The target is the thiamine biosynthesis protein ThiS, from Aquificaceae.

Target sequence: MRIKVNGEYFDFEKPINILELIEFFGVKLRPVGLAVAINEDIVPKSKYQETFVKDGDCVEIIELVGGG

Starting nanobody sequence: QVQLQESGGGLVQAGGSLRLSCAASGSTSSINVTGWYRQAPGKEREFVAGIYGGIAIQYADSVKGRFTISRDNAKNTVYLQMNSLKPEDTAVYYCAVGLGSIPLTEIKRESSYDYWGQGTQVTVSS

All structures and changes in binding described here are computed predictions, not measurements.

## Mutant 1: I102Q and T105K

With I102Q and T105K, predicted binding weakens sharply. In the starting binder's CDR3, Ile102 only grazes target Phe24, while Thr105 rests against target Phe25. The mutant cannot be placed reliably on the target. A long, charged lysine may suit the aromatic surface poorly, but its effect cannot be separated from the glutamine's. The starting sequence remains the working design.

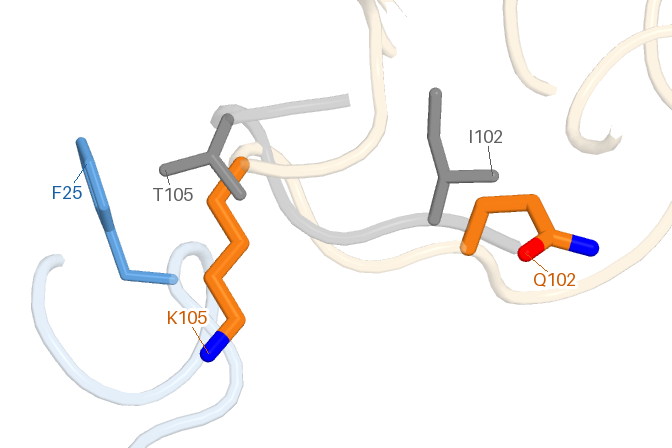
T105K and I102Q near target Phe25, with old side chains in gray, new ones in orange and target residues in blue. Each close-up shows one of several predicted models, with close polar atoms joined by dashes; the text goes by what most predictions agree on, which may be fewer bonds.

## Mutant 2: I57R

Binding after I57R is predicted to be stronger. Ile57, in CDR2, forms a backbone hydrogen bond with target Asp11 and lies against target Glu13. Arginine keeps both contacts and adds a salt bridge to Glu13. Pairing a positive side chain with this acidic patch probably explains the gain, even though binder Gln58 loses its hydrogen bond to target Glu8. I57R enters the working design.

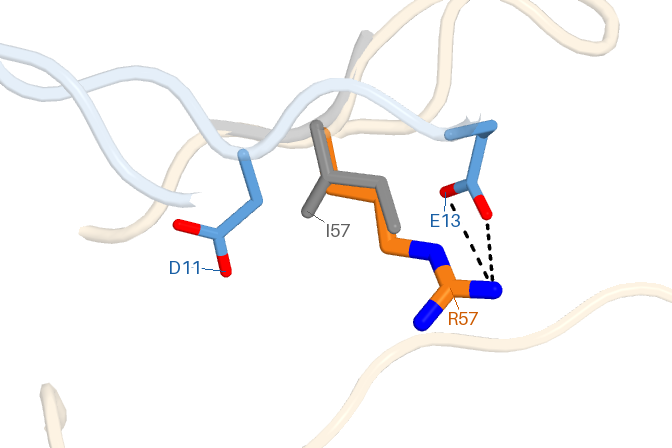
I57R beside target Asp11 and Glu13.

## Mutant 3: G54K and R57Y

The G54K and R57Y mutant is set against the working design, and its predicted binding is far inferior. In CDR2, Gly54 makes only glancing contact with target Glu13, the salt-bridge partner of Arg57. No dependable complex emerges for the mutant. Tyrosine cannot supply the charge pair, and lysine may restrict a loop that relies on glycine's flexibility. Neither mutation is kept.

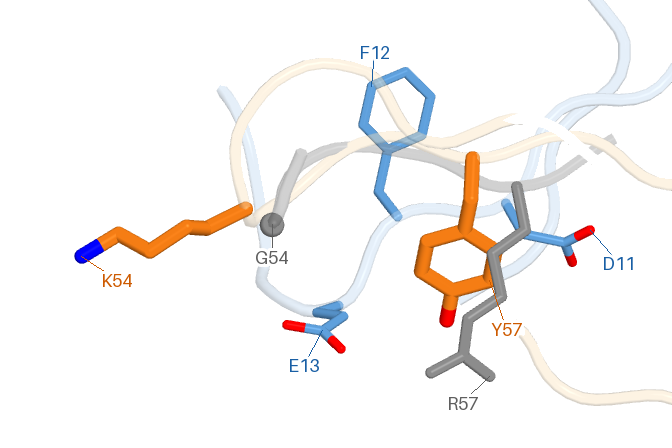
R57Y and G54K with target Asp11, Phe12 and Glu13.

## Mutant 4: I55T and L104K

I55T with L104K: a much worse binder, by prediction. Ile55 in CDR2 sits against target Phe12 and Phe24, and Leu104 in CDR3 nestles among target Phe10, Phe12, Phe24 and Phe25. The mutant's placement is uncertain. Burying a lysine among these rings would probably be costly, and threonine offers less nonpolar surface than isoleucine, so either could contribute. Both are dropped.

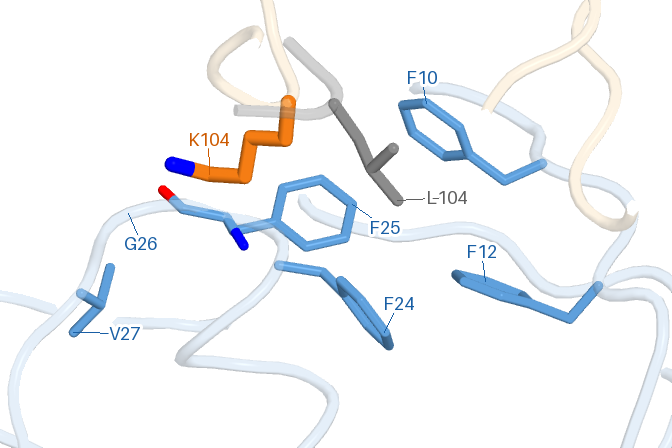
L104K laid onto the earlier design's pose, among target Phe10, Phe12, Phe24 and Phe25.

## Mutant 5: G54R and R57H

The thing to know about G54R with R57H is that the pair weakens the modelled interaction. Arg54 only brushes target Glu13, as glycine does. His57 keeps the backbone bond to target Asp11 and lies against Asp11 and Glu13, but the salt bridge is gone. Histidine is mostly neutral, and moving the positive charge to position 54 apparently does not compensate. The working design is unchanged.

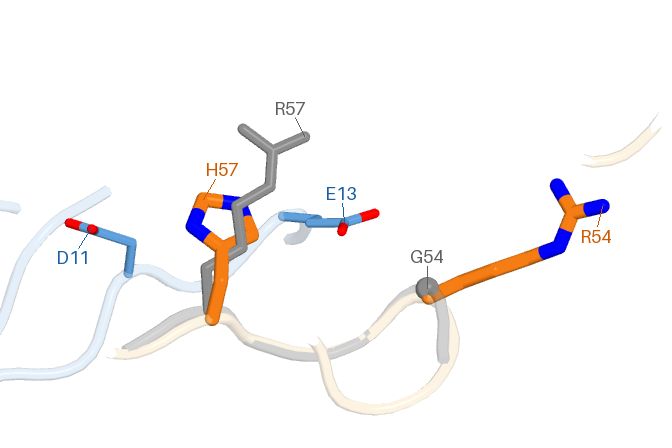
R57H and G54R near target Asp11 and Glu13.

## Mutant 6: I55L

Following I55L, the complex is predicted to be far less stable. Leucine preserves isoleucine's contacts with target Phe12 and Phe24 and its backbone bond to Glu13, and it also reaches target Lys14. These contacts do not explain the loss. One possibility is that isoleucine, which branches next to the backbone, better supports the extended shape of this part of CDR2. Ile55 stays.

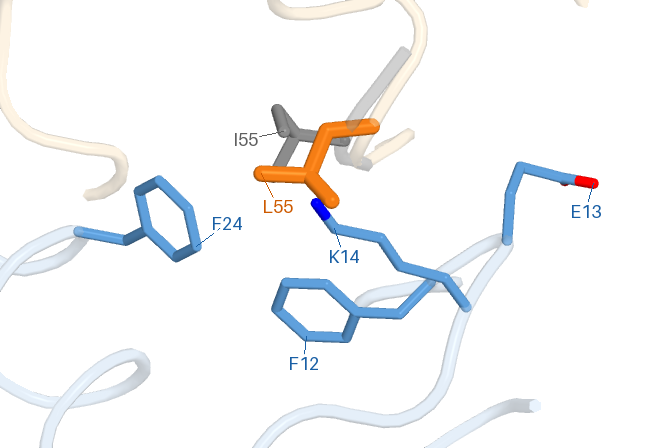
I55L with target Phe12, Glu13, Lys14 and Phe24.

## Mutant 7: Y52S and T105S

With Y52S and T105S, predicted binding improves. Position 52 in CDR2 has no persistent contact with the target as either tyrosine or serine. In CDR3, Ser105 leans on target Phe25 just as threonine does. The contacts offer no reason for the gain, and neither mutation can be credited alone. Both join I57R in the working design.

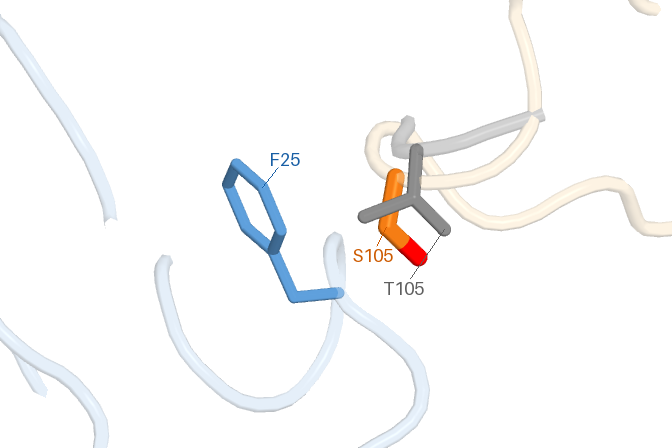
T105S against target Phe25.

## Mutant 8: S101R

Binding after S101R is computed to be about the same. Neither serine nor arginine at this CDR3 position engages the target consistently, so the added charge seems to find no partner. The working design keeps Ser101.

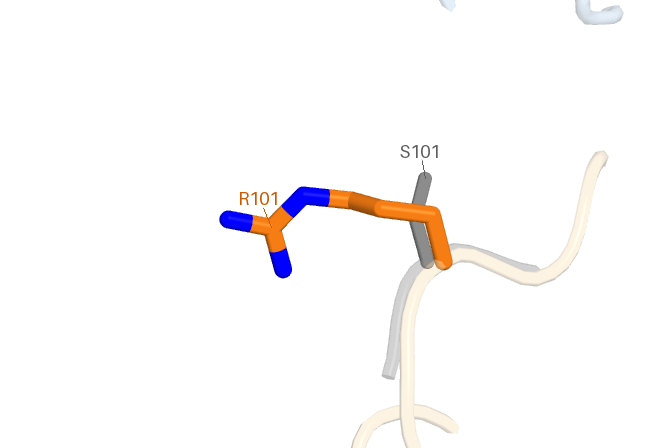
S101R, with no target residue close enough to be drawn.

## Mutant 9: G53I and S101R

Set against the working design, the G53I and S101R mutant shows superior predicted binding. Neither position holds a lasting contact with the target, before or after. Since S101R alone makes little difference, the gain points to G53I, by itself or in combination with the arginine. Isoleucine might steady CDR2, though the contacts reveal no mechanism. Both mutations are carried forward.

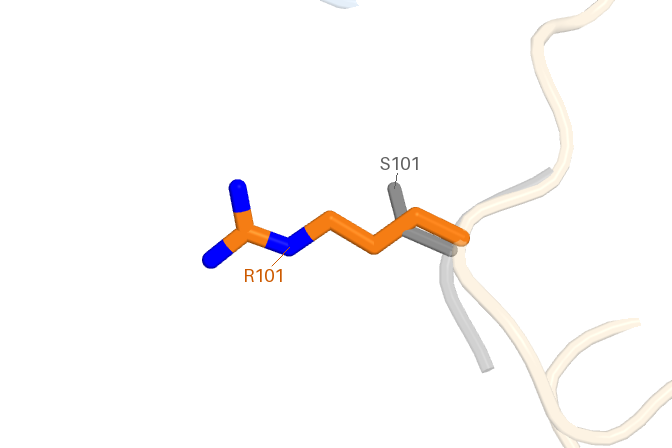
S101R in the double mutant, with no target residue near enough to show.

## Mutant 10: Y59H and P103E

Y59H with P103E: a worse predicted binder. Position 59 in CDR2 skims target Arg2 and Asp11 with either side chain, and Glu103 in CDR3 takes over proline's contacts with target Phe25 and Gly26. The losses appear elsewhere, as binder Lys64 no longer rests on target Arg2 and binder Ser105 comes away from Phe25. Removing proline may loosen CDR3, but the histidine could also matter. Neither is retained.

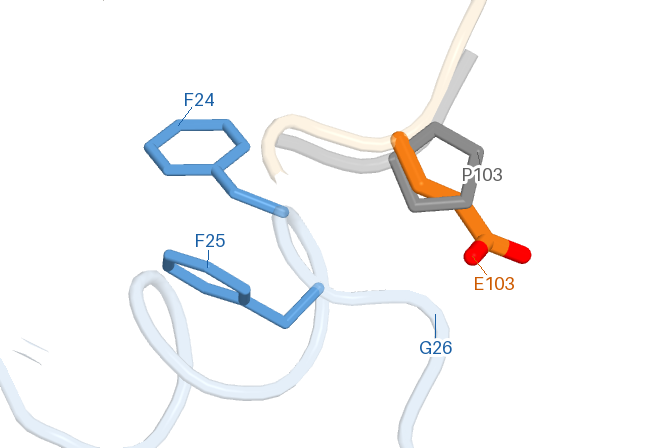
P103E beside target Phe24, Phe25 and Gly26.

## Mutant 11: I55F and K108N

The main point about I55F with K108N is that the pair greatly weakens the predicted interaction. In the working design, Ile55 fits against target Phe12 and Phe24, and Lys108 in CDR3 forms a salt bridge with target Glu8. The mutant has no well-defined bound position. Phenylalanine may be too bulky for the space, and neutral asparagine cannot replace the charge pair. Both are discarded.

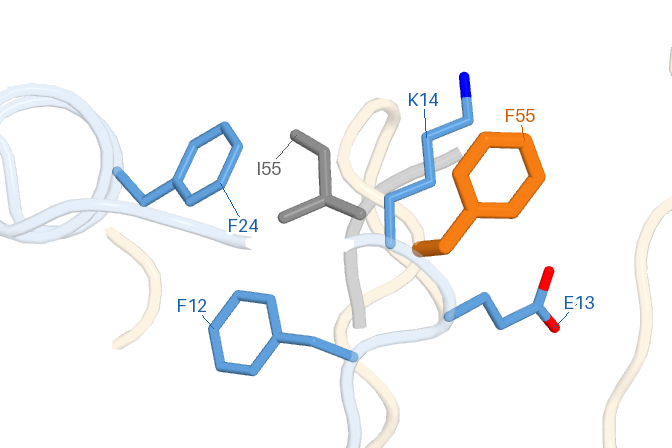
I55F with target Phe12, Glu13, Lys14 and Phe24.

## Mutant 12: G54A and K108M

Following G54A and K108M, the modelled complex is much less stable. Its geometry is too uncertain to give new contacts. Methionine has roughly lysine's length but lacks the charge that pairs with target Glu8. Gly54 hardly meets target Glu13, so any cost of alanine may come from backbone strain. The two effects cannot be told apart, and the working design keeps Gly54 and Lys108.

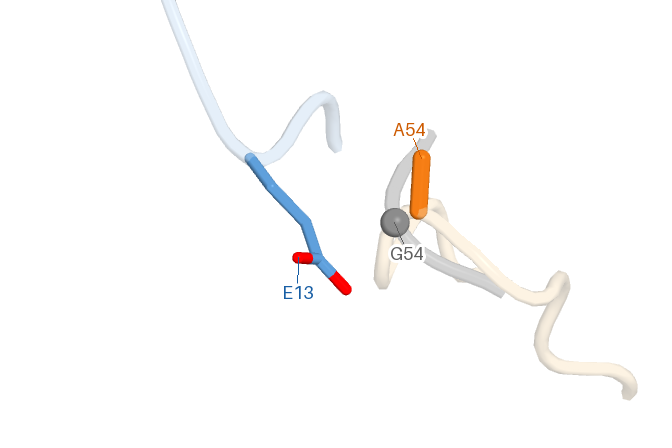
G54A laid onto the earlier design's pose, near target Glu13.

## Mutant 13: L104Y

With L104Y, predicted binding falls steeply. Leu104 contacts target Phe10, Phe12, Phe24 and Phe25, and its backbone hydrogen-bonds to that of Phe24. With tyrosine, no convincing binding arrangement remains. A phenylalanine cluster might seem to welcome another ring, but tyrosine is larger, more rigid and tipped with a polar hydroxyl, and it probably cannot fit where leucine does. Leu104 stays.

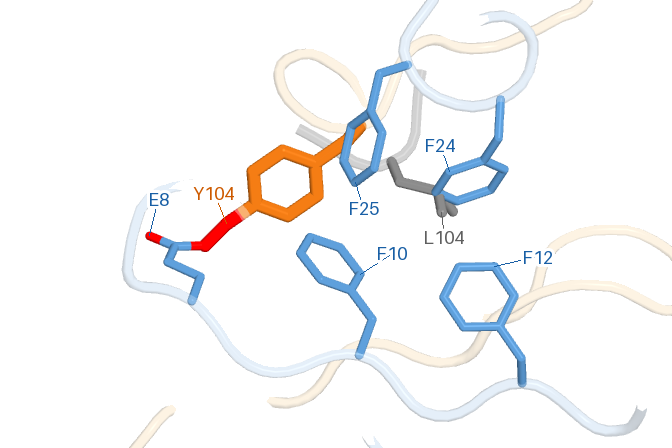
L104Y with target Glu8, Phe10, Phe12, Phe24 and Phe25.

## Mutant 14: P103M and S105P

Binding after P103M and S105P is expected to be far weaker. Met103 keeps proline's contacts with target Phe25 and Gly26 and adds Phe24, while Pro105 meets Phe25 as serine does. Nothing in these contacts accounts for the drop. Moving the proline from one side of binder Leu104 to the other may strain the loop that presents it. The working design stands.

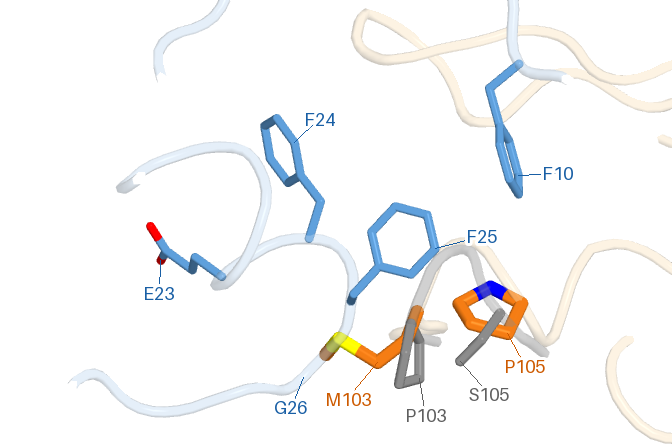
P103M and S105P near target Phe24, Phe25 and Gly26.

## Mutant 15: R57Y and S105G

The R57Y and S105G mutant is compared with the working design, and its computed binding is inferior. By this stage Arg57 shows only its backbone bond to target Asp11, so a lost salt bridge is not an evident cause. Tyr57 keeps that bond and lies against target Asp11 and Glu13. Gly105 retains little of serine's contact with target Phe25. That loss, or the removal of positive charge near an acidic patch, may be responsible. Neither mutation is adopted.

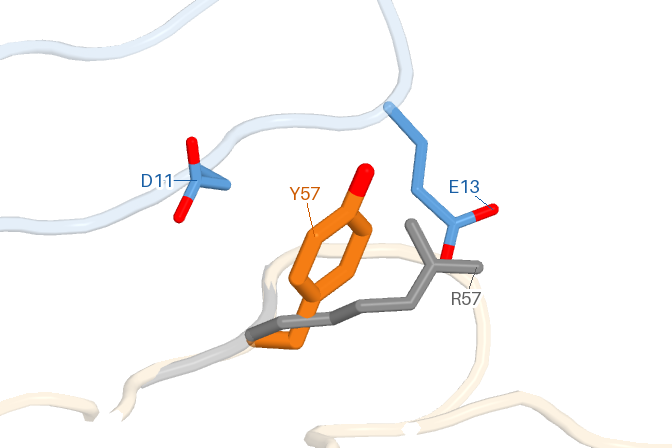
R57Y beside target Asp11 and Glu13.

## Mutant 16: A56Y

A56Y: a far worse binder in the prediction. Ala56 in CDR2 tucks against target Phe12, between two binder residues that hydrogen-bond to the target's backbone. The mutant yields no trustworthy complex. A tyrosine ring probably lacks room here and pushes the paired backbones apart. Ala56 stays.

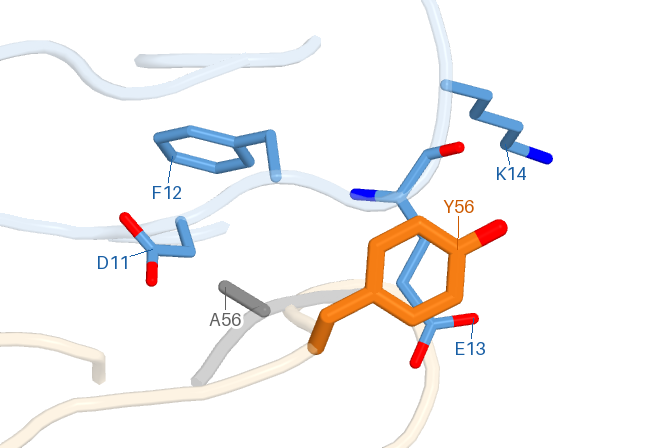
A56Y laid onto the earlier design's pose, with target Asp11, Phe12, Glu13 and Lys14.

## The final design

The best design overall is mutant 9, which carries Y52S, G53I, I57R, S101R and T105S. It is predicted to bind far better than the starting nanobody, and its interface is modelled with confidence.

Final sequence: QVQLQESGGGLVQAGGSLRLSCAASGSTSSINVTGWYRQAPGKEREFVAGISIGIARQYADSVKGRFTISRDNAKNTVYLQMNSLKPEDTAVYYCAVGLGRIPLSEIKRESSYDYWGQGTQVTVSS

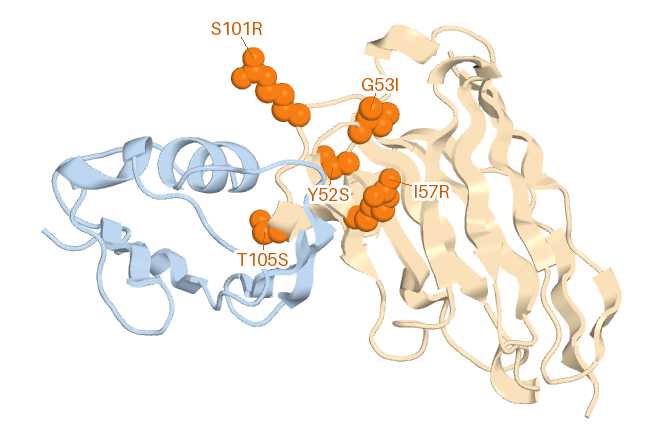
The whole final complex, with the target in pale blue, the binder in pale orange and the side chains that differ from the start as orange spheres.

## What ThiS wants from a binder

The predictions favor closely fitting aliphatic side chains against the target's Phe10, Phe12, Phe24 and Phe25. Binder Leu104 reaches across this cluster, with Ile55 and Ala56 alongside and Gln58 resting on Phe10. Shape appears to matter as much as hydrophobicity, since L104Y, A56Y and even I55L each cause a large predicted loss alone. On either side of Leu104, the favored residues are Pro103 and Ser105, both against target Phe25.

They also favor backbone pairing of binder positions 55 and 57 with target Glu13 and Asp11, and positive side chains near the target's acidic residues. Arginine is preferred at 57, although its salt bridge to Glu13 is absent from the final model. Binder Lys108 pairs with target Glu8. Both Lys108 and Gly54 look worth preserving, though each is replaced only alongside another mutation.

The changes to avoid, on these predictions, are added bulk against the phenylalanines and, less certainly, buried charge among them or a relocated proline in CDR3. Room for predicted improvement seems to lie at position 57 and just outside the contact surface, where the favored design carries Ser52 and Ile53 in CDR2.